Engineer: The target is a DUF2141 domain-containing protein from Alphaproteobacteria.

Target sequence: MNMMTHALLATVLTTAMASQATAAEGAATLTLEIGSVAPTDGFLMVGLYNSEAGWNDGTAIAGTRAVVDGNQVTVVFADLPTGTYGVKMYHDVDADGEMDTNLMGIPSEPFAFSNNARGRFGPPEWTAAAFELSVDGSVHTISFE

Starting minibinder: SEEAERLKREILEKVKELSKAEGGERERILQEVQRLLERLLKVAESEEDKKRAYRSVKELGREVDKPDLPEEDAEIIGAMLNYWFMRNSQ

Here is the predicted structure of the unmutated complex.
Amino acid sequence: MNMMTHALLATVLTTAMASQATAAEGAATLTLEIGSVAPTDGFLMVGLYNSEAGWNDGTAIAGTRAVVDGNQVTVVFADLPTGTYGVKMYHDVDADGEMDTNLMGIPSEPFAFSNNARGRFGPPEWTAAAFELSVDGSVHTISFE
Amino acid sequence: SEEAERLKREILEKVKELSKAEGGERERILQEVQRLLERLLKVAESEEDKKRAYRSVKELGREVDKPDLPEEDAEIIGAMLNYWFMRNSQ
């Protein structure tokens, strides 16, 4: 019964745009299923990228701030052209816009990337994180683990 | 900017010192790197400045990969840089 409520993210205008995008062809929906989110507070700050150039200079084409109220979060981006995308995100646990640190002042906020890719001294390379969004849409799973 | 470039050089110098540090000195250096990154985050104000800073700090990331850091320290520096990239893009 409640699965339909999880699909009701901030996409109301998307439904109207989806009708128009269907006429324009290539309108696709990306659904991110984000797991292992802990603690269950704060927000996920999610950025969507559609090119290597934007990936490498921090220019997202879309972004969202998703409420964390459980250990799994669903984020939906509607009306996207088919093509190659990448995702960067971090978990702003205390929602203060400041970096969370442990007692040593060391960053403690989790981050994650599409394909569960990892970089050592920064985000992973685009080629490791990039994935394809088809005309039928895609469900892409990302885990903070 | 001159301040951004100074901060980046200082961060790299601290990372080089970190590769030779132990105990309390190690922890102090890590805290100083974090403080420098926080300051660096505040220097860029325009969107073009933020893009330029992003690209510049990617180069810094390649430079911090050169010292032979213990894995634990490399992971901490990596976390600091990843967080910086995410915050700079907001």
């Amino acid at each position: 019964m409640n699965m339909m409520t999880h699909a009701l993210l901030a996409t109301v205008l998307t439904t109207a745009m989806a009708s128009q995008a269907t006429a324009a062809e290539g309108a696709a929906t990306l659904t991110l299923e984000i797991g292992s989110v802990a603690p269950t507070d704060g927000f996920l700050m999610v950025g969507l990228y559609n090119s290597e150039a934007g990936w490498n200079d921090g220019t997202a084409i879309a972004g969202t701030r998703a409420v964390v109220d459980g250990n799994q979060v669903t984020v939906v981006f509607a009306d996207l052209p088919t093509g190659t995308y990448g995702v960067k995100m971090y978990h702003d646990v205390d929602a203060d816009g400041e970096m969370d640190t442990n007692l040593m002042g060391i960053p403690s906020e989790p981050f994650a990337f599409s394909n569960n890719a990892r970089g050592r001294f920064g985000p992973p390379e685009w080629t490791a994180a990039a994935f394809e969004l088809s005309v039928d849409g895609s469900v892409h799973t990302i885990s903070f683990e | 900017s001159e301040e951004a470039e100074r901060l980046k050089r200082e961060i790299l110098e601290k990372v080089k010192e970190l590769s030779k540090a132990e105990g309390g000195e190690r922890e102090r250096i890590l805290q100083e790197v974090q403080r420098l990154l926080e300051r660096l985050l505040k220097v860029a104000e325009s969107e073009e400045d933020k893009k330029r800073a992003y690209r510049s700090v990617k180069e810094l990331g390649r430079e911090v990969d050169k010292p032979d850091l213990p894995e634990e320290d490399a992971e901490i520096i990596g976390a600091m840089l990843n967080y910086w990239f995410m915050r700079n893009s907001q």

Analyst: Nothing here is measured in a lab; structures and outcomes alike are computer predictions.

Engineer: Ala74, in the binder's fourth helix, rests against target Phe121. Is my colleague right that Ala74Leu binds more poorly than the starting design?

Analyst: Yes, according to the prediction. Leucine also reaches target Arg120, but binder Ile77 loses Phe121 and binder Lys58 loses target Asn56. The extra bulk may push the surfaces apart.

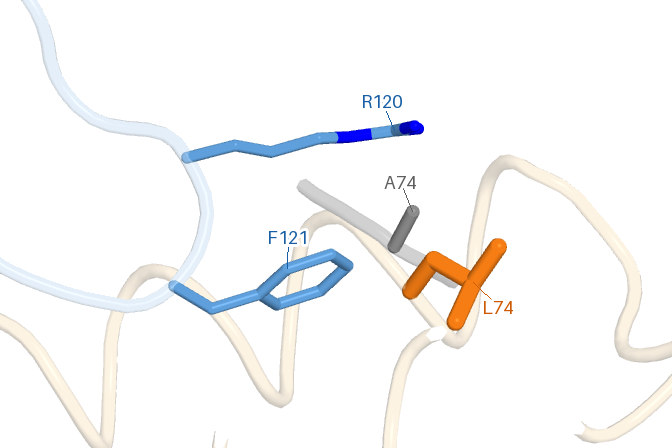
Ala74Leu beside target Arg120 and Phe121, with the old side chain gray, the new one orange and target residues blue. Dashes in these pictures mark polar contacts in a single prediction; a bond that most other predictions lack is treated as absent in the text.

Engineer: Binder Glu38 in helix 2 grazes target Met99. Where does Glu38Arg stand?

Analyst: Ahead in predicted binding, so it becomes the running best. Arginine finds no lasting target partner, leaving the gain unexplained by contacts.

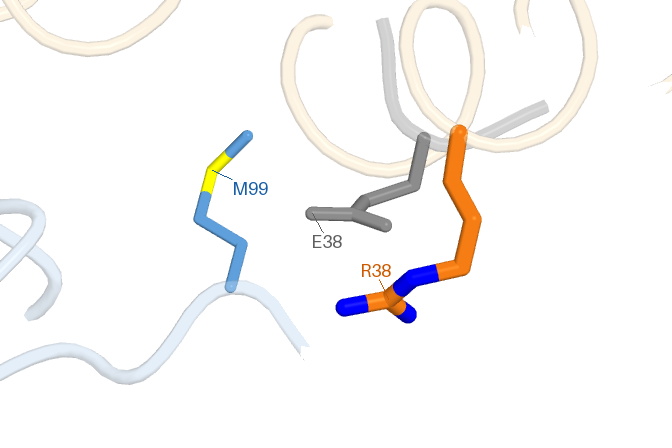
Glu38Arg with target Met99.

Engineer: In binder helix 4, Ala74 touches target Phe121, Ile76 touches target Ile106, and Tyr83 hydrogen-bonds to target Met99's backbone. Your verdict on Ala74Val/Ile76Ser/Tyr83Phe?

Analyst: A large predicted hindrance. Valine keeps Phe121, but serine scarcely reaches Ile106, and phenylalanine lacks the hydroxyl for that bond. Either loss could contribute.

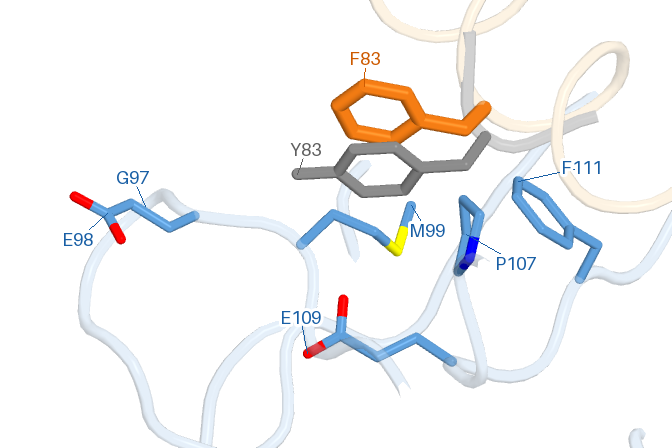
Tyr83Phe near target Met99, Pro107 and Phe111.

Engineer: Met80 in binder helix 4 lies against target Pro107. Evaluate Met80Ala.

Analyst: It is predicted to fall far short of the running best. Alanine only brushes target Leu103, and is probably too short to cover the proline ring.

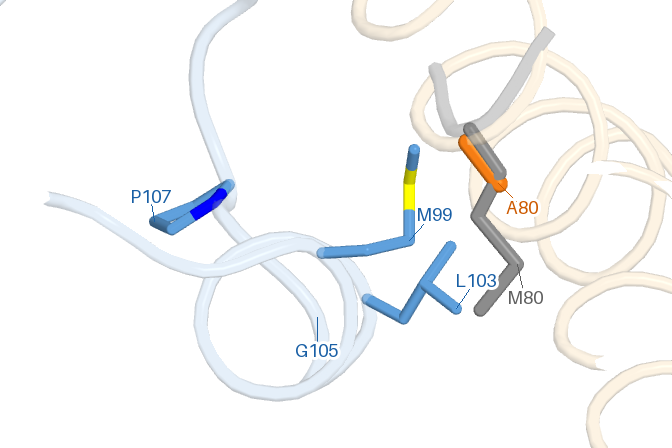
Met80Ala near target Leu103 and Pro107.

Engineer: Predict the consequence of Met80Ser at that same Pro107 contact.

Analyst: Probably weaker engagement, though less drastically. Serine hardly reaches Pro107, while binder Arg87 gains a salt bridge to target Glu109, perhaps compensating partly. Both replacements suggest methionine's nonpolar reach matters.

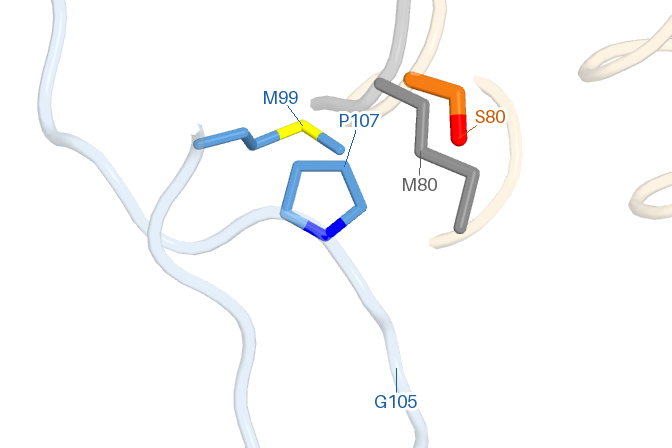
Met80Ser near target Met99 and Pro107.

Engineer: Binder Glu27 touches target Met104, Gly78 skims target Arg120 and Phe121, and Asn82 meets target Phe111 and Gly122. Does Glu27Tyr/Gly78Val/Asn82His make a better or worse binder?

Analyst: Much worse, as modelled. The binder cannot be placed reliably, so no contacts reveal which mutation is responsible.

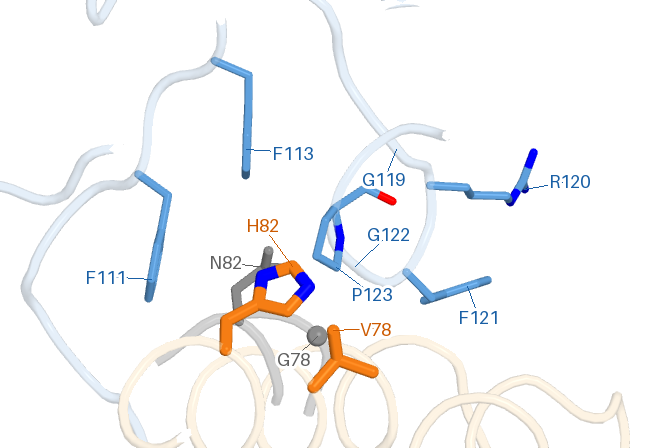
Asn82His and Gly78Val with target Phe111, Arg120, Phe121 and Gly122.

Engineer: Binder Lys58 in helix 3 touches target Asn56. In helix 4, Asn82 meets target Phe111 and Gly122, and Phe85 covers target Gly122 and Pro123. Is Lys58Leu/Asn82Met/Phe85Leu poorer, as my colleague thinks?

Analyst: No, it is predicted to bind more strongly, and becomes the running best, with Arg38 retained. The leucines keep Asn56 and Pro123, while methionine spreads across target Phe111, Phe113, Gly119, Arg120, Gly122 and Pro123. A flexible, nonpolar chain plausibly suits that aromatic patch, but no mutation can take sole credit. Binder Arg62 also gains a salt bridge to target Glu125, and binder Leu69 reaches target Phe121.

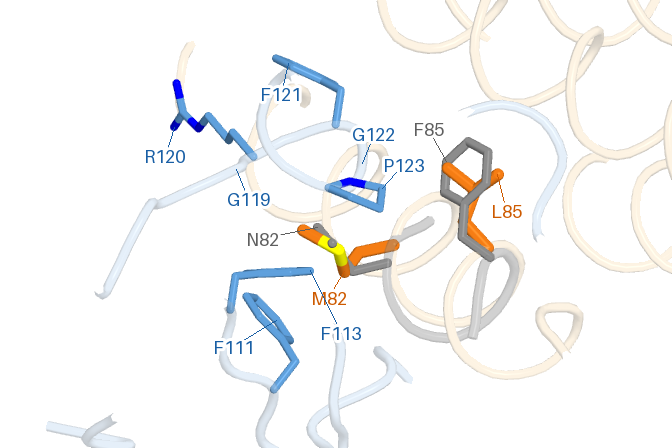
Asn82Met and Phe85Leu near target Phe111, Phe113 and Pro123.

Engineer: Met86 in binder helix 4 sits on target Lys88, Met89, Tyr90 and Phe113. Where does Met86Leu stand?

Analyst: Level in predicted binding, so methionine stays. Leucine trades Met89 for target Phe111, suggesting either nonpolar chain can fill this spot.

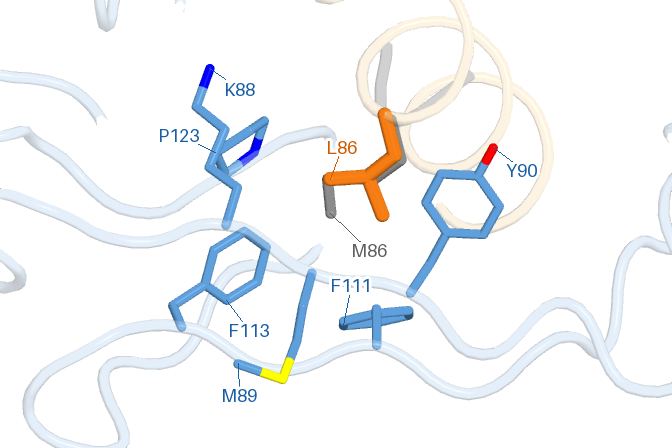
Met86Leu near target Lys88, Tyr90, Phe111 and Phe113.

Engineer: Binder Gly61 in helix 3 grazes target Phe121, Ala74 rests on it, and Glu71 forms a salt bridge with target Arg120. Does Gly61Asn/Glu71Asp/Ala74Ser help or hinder?

Analyst: It hinders, by prediction. Asparagine hydrogen-bonds to Phe121's backbone, and the other two keep their partners. However, binder Leu69 loses Phe121 and binder Met82 loses target Gly119 and Arg120, which may outweigh the new bond.

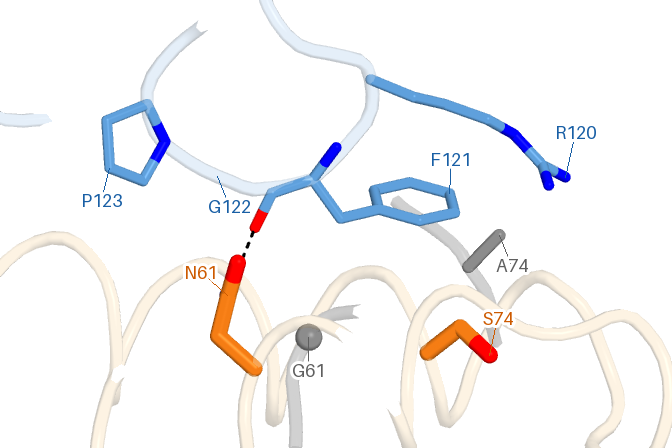
Gly61Asn and Ala74Ser beside target Arg120 and Phe121.

Engineer: Tyr54 in binder helix 3 covers target Asn56 through Gly58 and hydrogen-bonds to target Lys88. Binder Asp65 touches target Phe121, and Glu75 brushes target Arg120. Evaluate Tyr54Asn/Asp65Leu/Glu75Gln.

Analyst: It is expected to underperform badly. Leucine and glutamine both touch Phe121, but asparagine holds only target Asp57. Losing tyrosine's broad ring and distant hydroxyl is a plausible cause, though not isolated.

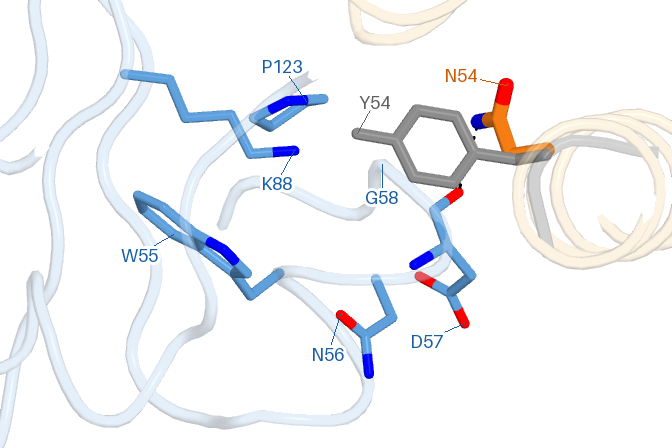
Tyr54Asn near target Asn56, Asp57, Gly58 and Lys88.

Engineer: Binder Glu71 pairs with target Arg120, and Tyr83 bonds to target Met99's backbone. Arg87, also in helix 4, touches target Tyr90 and forms salt bridges with target Asp92 and Glu109. What follows from Glu71Asp/Tyr83Trp/Arg87Ala?

Analyst: Weaker predicted engagement. Aspartate keeps its bridge, but tryptophan drops the hydrogen bond and alanine abandons the acidic pair. Those polar losses probably contribute.

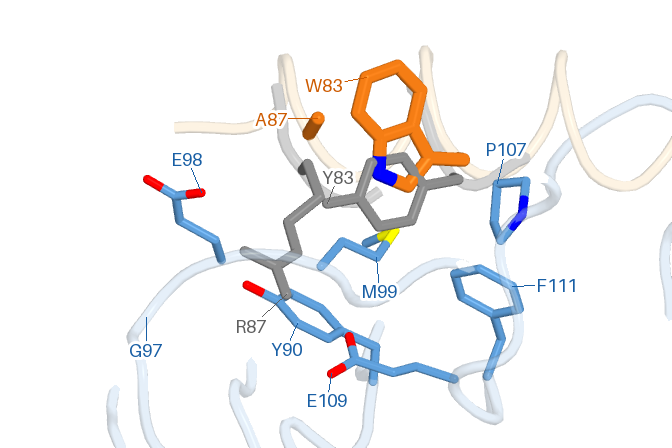
Tyr83Trp and Arg87Ala near target Tyr90, Met99 and Glu109.

Engineer: Asp65, in the binder loop before helix 4, touches target Phe121. Is Asp65Ile better or worse?

Analyst: Worse, as computed. Isoleucine keeps Phe121, while binder Met82 loses target Arg120. Aspartate bridges to Arg120 in some designs, so its charge may be useful nearby.

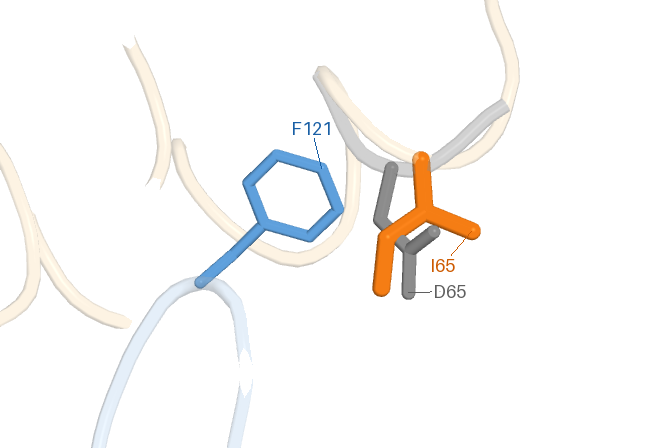
Asp65Ile beside target Phe121.

Engineer: Binder Ala74 still rests on target Phe121. Does Ala74Tyr bind more poorly, as my colleague suspects?

Analyst: Yes, the prediction agrees. Tyrosine touches Phe121 and target Arg120, but binder Leu69 and Met82 lose those residues, respectively. As with leucine, added bulk seems to displace neighbours.

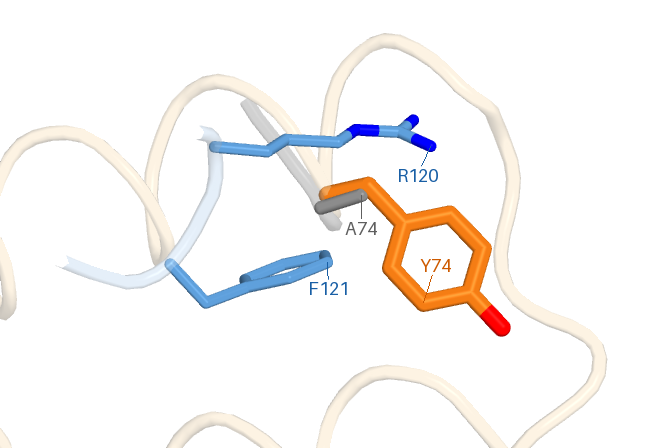
Ala74Tyr beside target Arg120 and Phe121.

Engineer: With binder Ala74 on target Phe121, Met82 across the target's Phe111 patch and Tyr83 bonded to target Met99, where does Ala74Ile/Met82His/Tyr83Phe stand?

Analyst: Far behind in predicted binding. Isoleucine keeps Phe121, histidine misses target Gly119 and Arg120, and phenylalanine retains its packing without the hydrogen bond. The losses may add up.

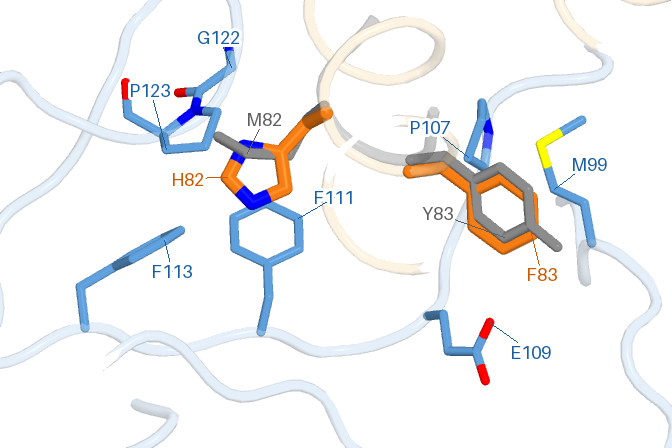
Met82His and Tyr83Phe near target Met99, Phe111 and Phe113.

Engineer: Binder Gly61 only skims target Phe121. Your verdict on Gly61Gln?

Analyst: A predicted hindrance. Glutamine reaches Phe121 and target Gly122, yet binder Leu69 and Met82 shed the same contacts as in the Gly61Asn candidate. A side chain here may crowd that target loop.

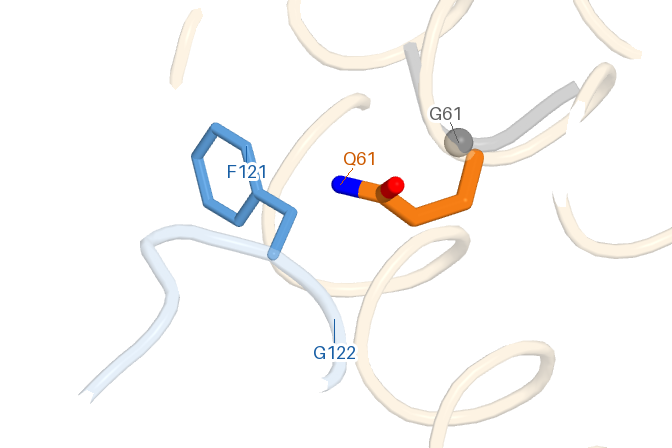
Gly61Gln beside target Phe121 and Gly122.

Engineer: Along binder helix 4, Glu71 pairs with target Arg120, Leu81 grazes target Phe121, and Leu85 touches target Pro123. Evaluate Glu71Lys/Leu81Asn/Leu85Val.

Analyst: It likely underperforms by a wide margin. Asparagine bonds to Phe121's backbone and valine keeps Pro123, but the salt bridge disappears. Repulsion between lysine and Arg120 may be partly responsible.

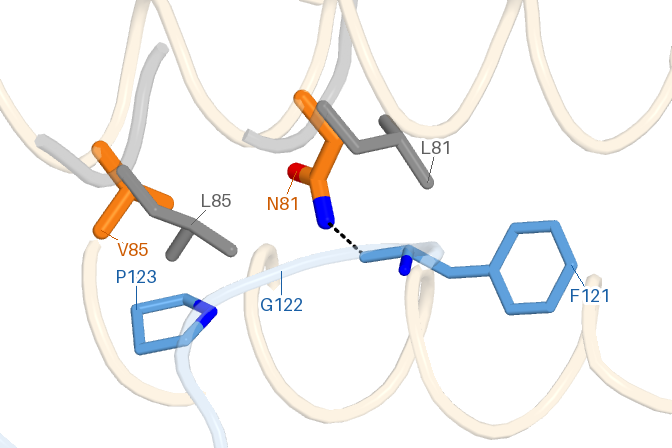
Leu85Val and Leu81Asn near target Phe121 and Pro123.

Engineer: Binder Arg62 pairs with target Glu125, Met80 covers target Pro107, and Met86 lies on target Lys88 through Tyr90 and Phe113. Predict the effect of Arg62Leu/Met80Ala/Met86Lys.

Analyst: Probably much weaker engagement. The binder docks differently, with leucine and lysine lacking stable partners and alanine just brushing target Met45. Met80Ala alone already carries a large predicted cost, so the others' share is unclear.

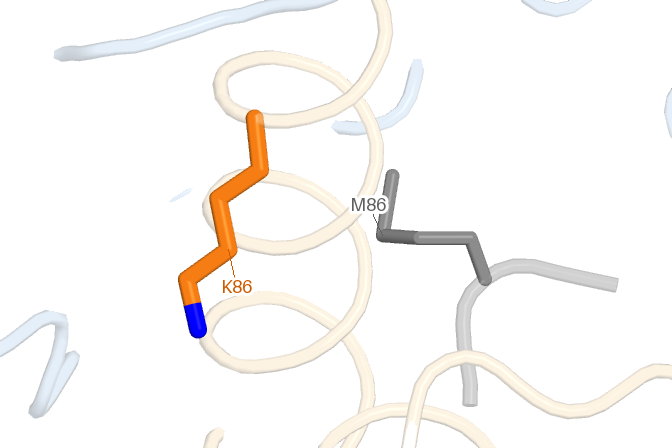
Met86Lys with the earlier binder laid onto this candidate's pose and no target residue drawn.

Engineer: Binder Gly61 skims target Phe121, Arg87 pairs with target Asp92 and Glu109, and Gln90 shares a backbone hydrogen bond with target Gly58. Is Gly61Val/Arg87Phe/Gln90His better or worse?

Analyst: Far worse in the prediction, with no trustworthy binding arrangement. Crowding at 61 and lost charge at 87 are possibilities, but there are no contacts to check.

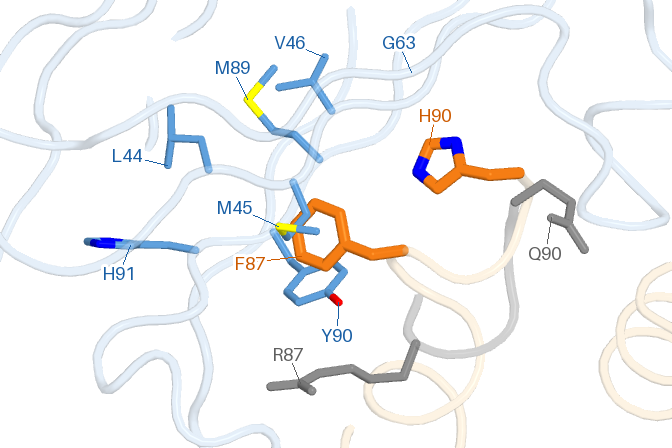
Arg87Phe and Gln90His laid onto the earlier design's pose, near target Met89, Tyr90 and His91.

Engineer: Binder Glu71 pairs with target Arg120, Met82 spans the target's Phe111 patch, and Leu85 meets target Pro123. Is my colleague right that Glu71Ser/Met82His/Leu85Ile binds more poorly?

Analyst: Yes, far more poorly, as predicted. Isoleucine keeps Pro123, but serine loses the bridge. Histidine bonds to target Gly122's backbone while covering less than methionine, probably a poor exchange.

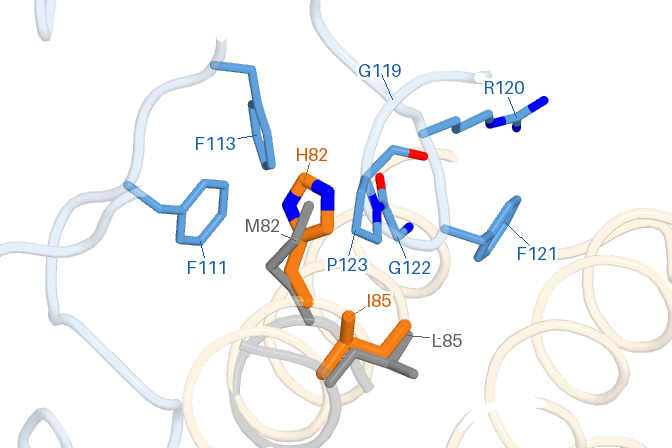
Met82His and Leu85Ile near target Phe111, Gly122 and Pro123.

Engineer: Which design is best overall?

Analyst: The one carrying Glu38Arg/Lys58Leu/Asn82Met/Phe85Leu, predicted to bind far better than the start, with a confidently modelled interface.

Its sequence: SEEAERLKREILEKVKELSKAEGGERERILQEVQRLLRRLLKVAESEEDKKRAYRSVLELGREVDKPDLPEEDAEIIGAMLMYWLMRNSQ

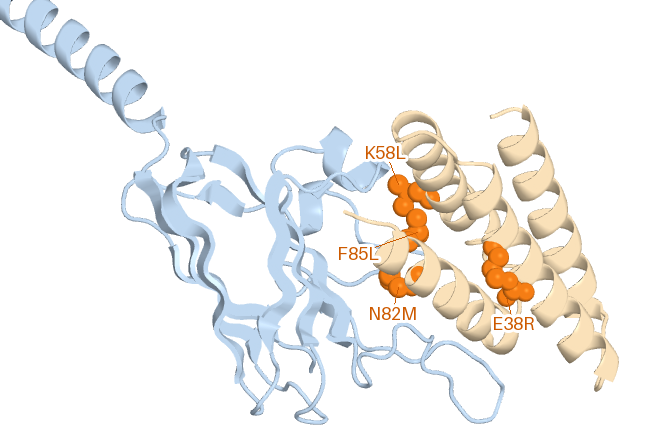
The final complex, with the target pale blue, the binder pale orange and the changed side chains as orange spheres.

Engineer: What does this target want from a binder?

Analyst: The predictions favor nonpolar coverage from binder helix 4: Met80 on target Pro107, Met82 across target Phe111 and Phe113, Leu85 on target Pro123, and methionine or leucine at 86 against target Tyr90.

They also appear to favor binder Tyr54 and Tyr83 hydrogen-bonding to target Lys88 and Met99, and complementary charges: binder Glu71 with target Arg120, Arg62 with target Glu125, and Arg87 with target Asp92 and Glu109. That evidence, like the case for Met82 and Leu85, comes from combined mutations. Binder Arg38 is favored for no visible reason.

Around target Phe121, the predictions favor keeping binder Gly61, Asp65 and Ala74. Avoid bulk at 61 and 74, isoleucine at 65, short side chains at 80, and probably histidine at 82. An added contact can cost the neighbouring residues theirs.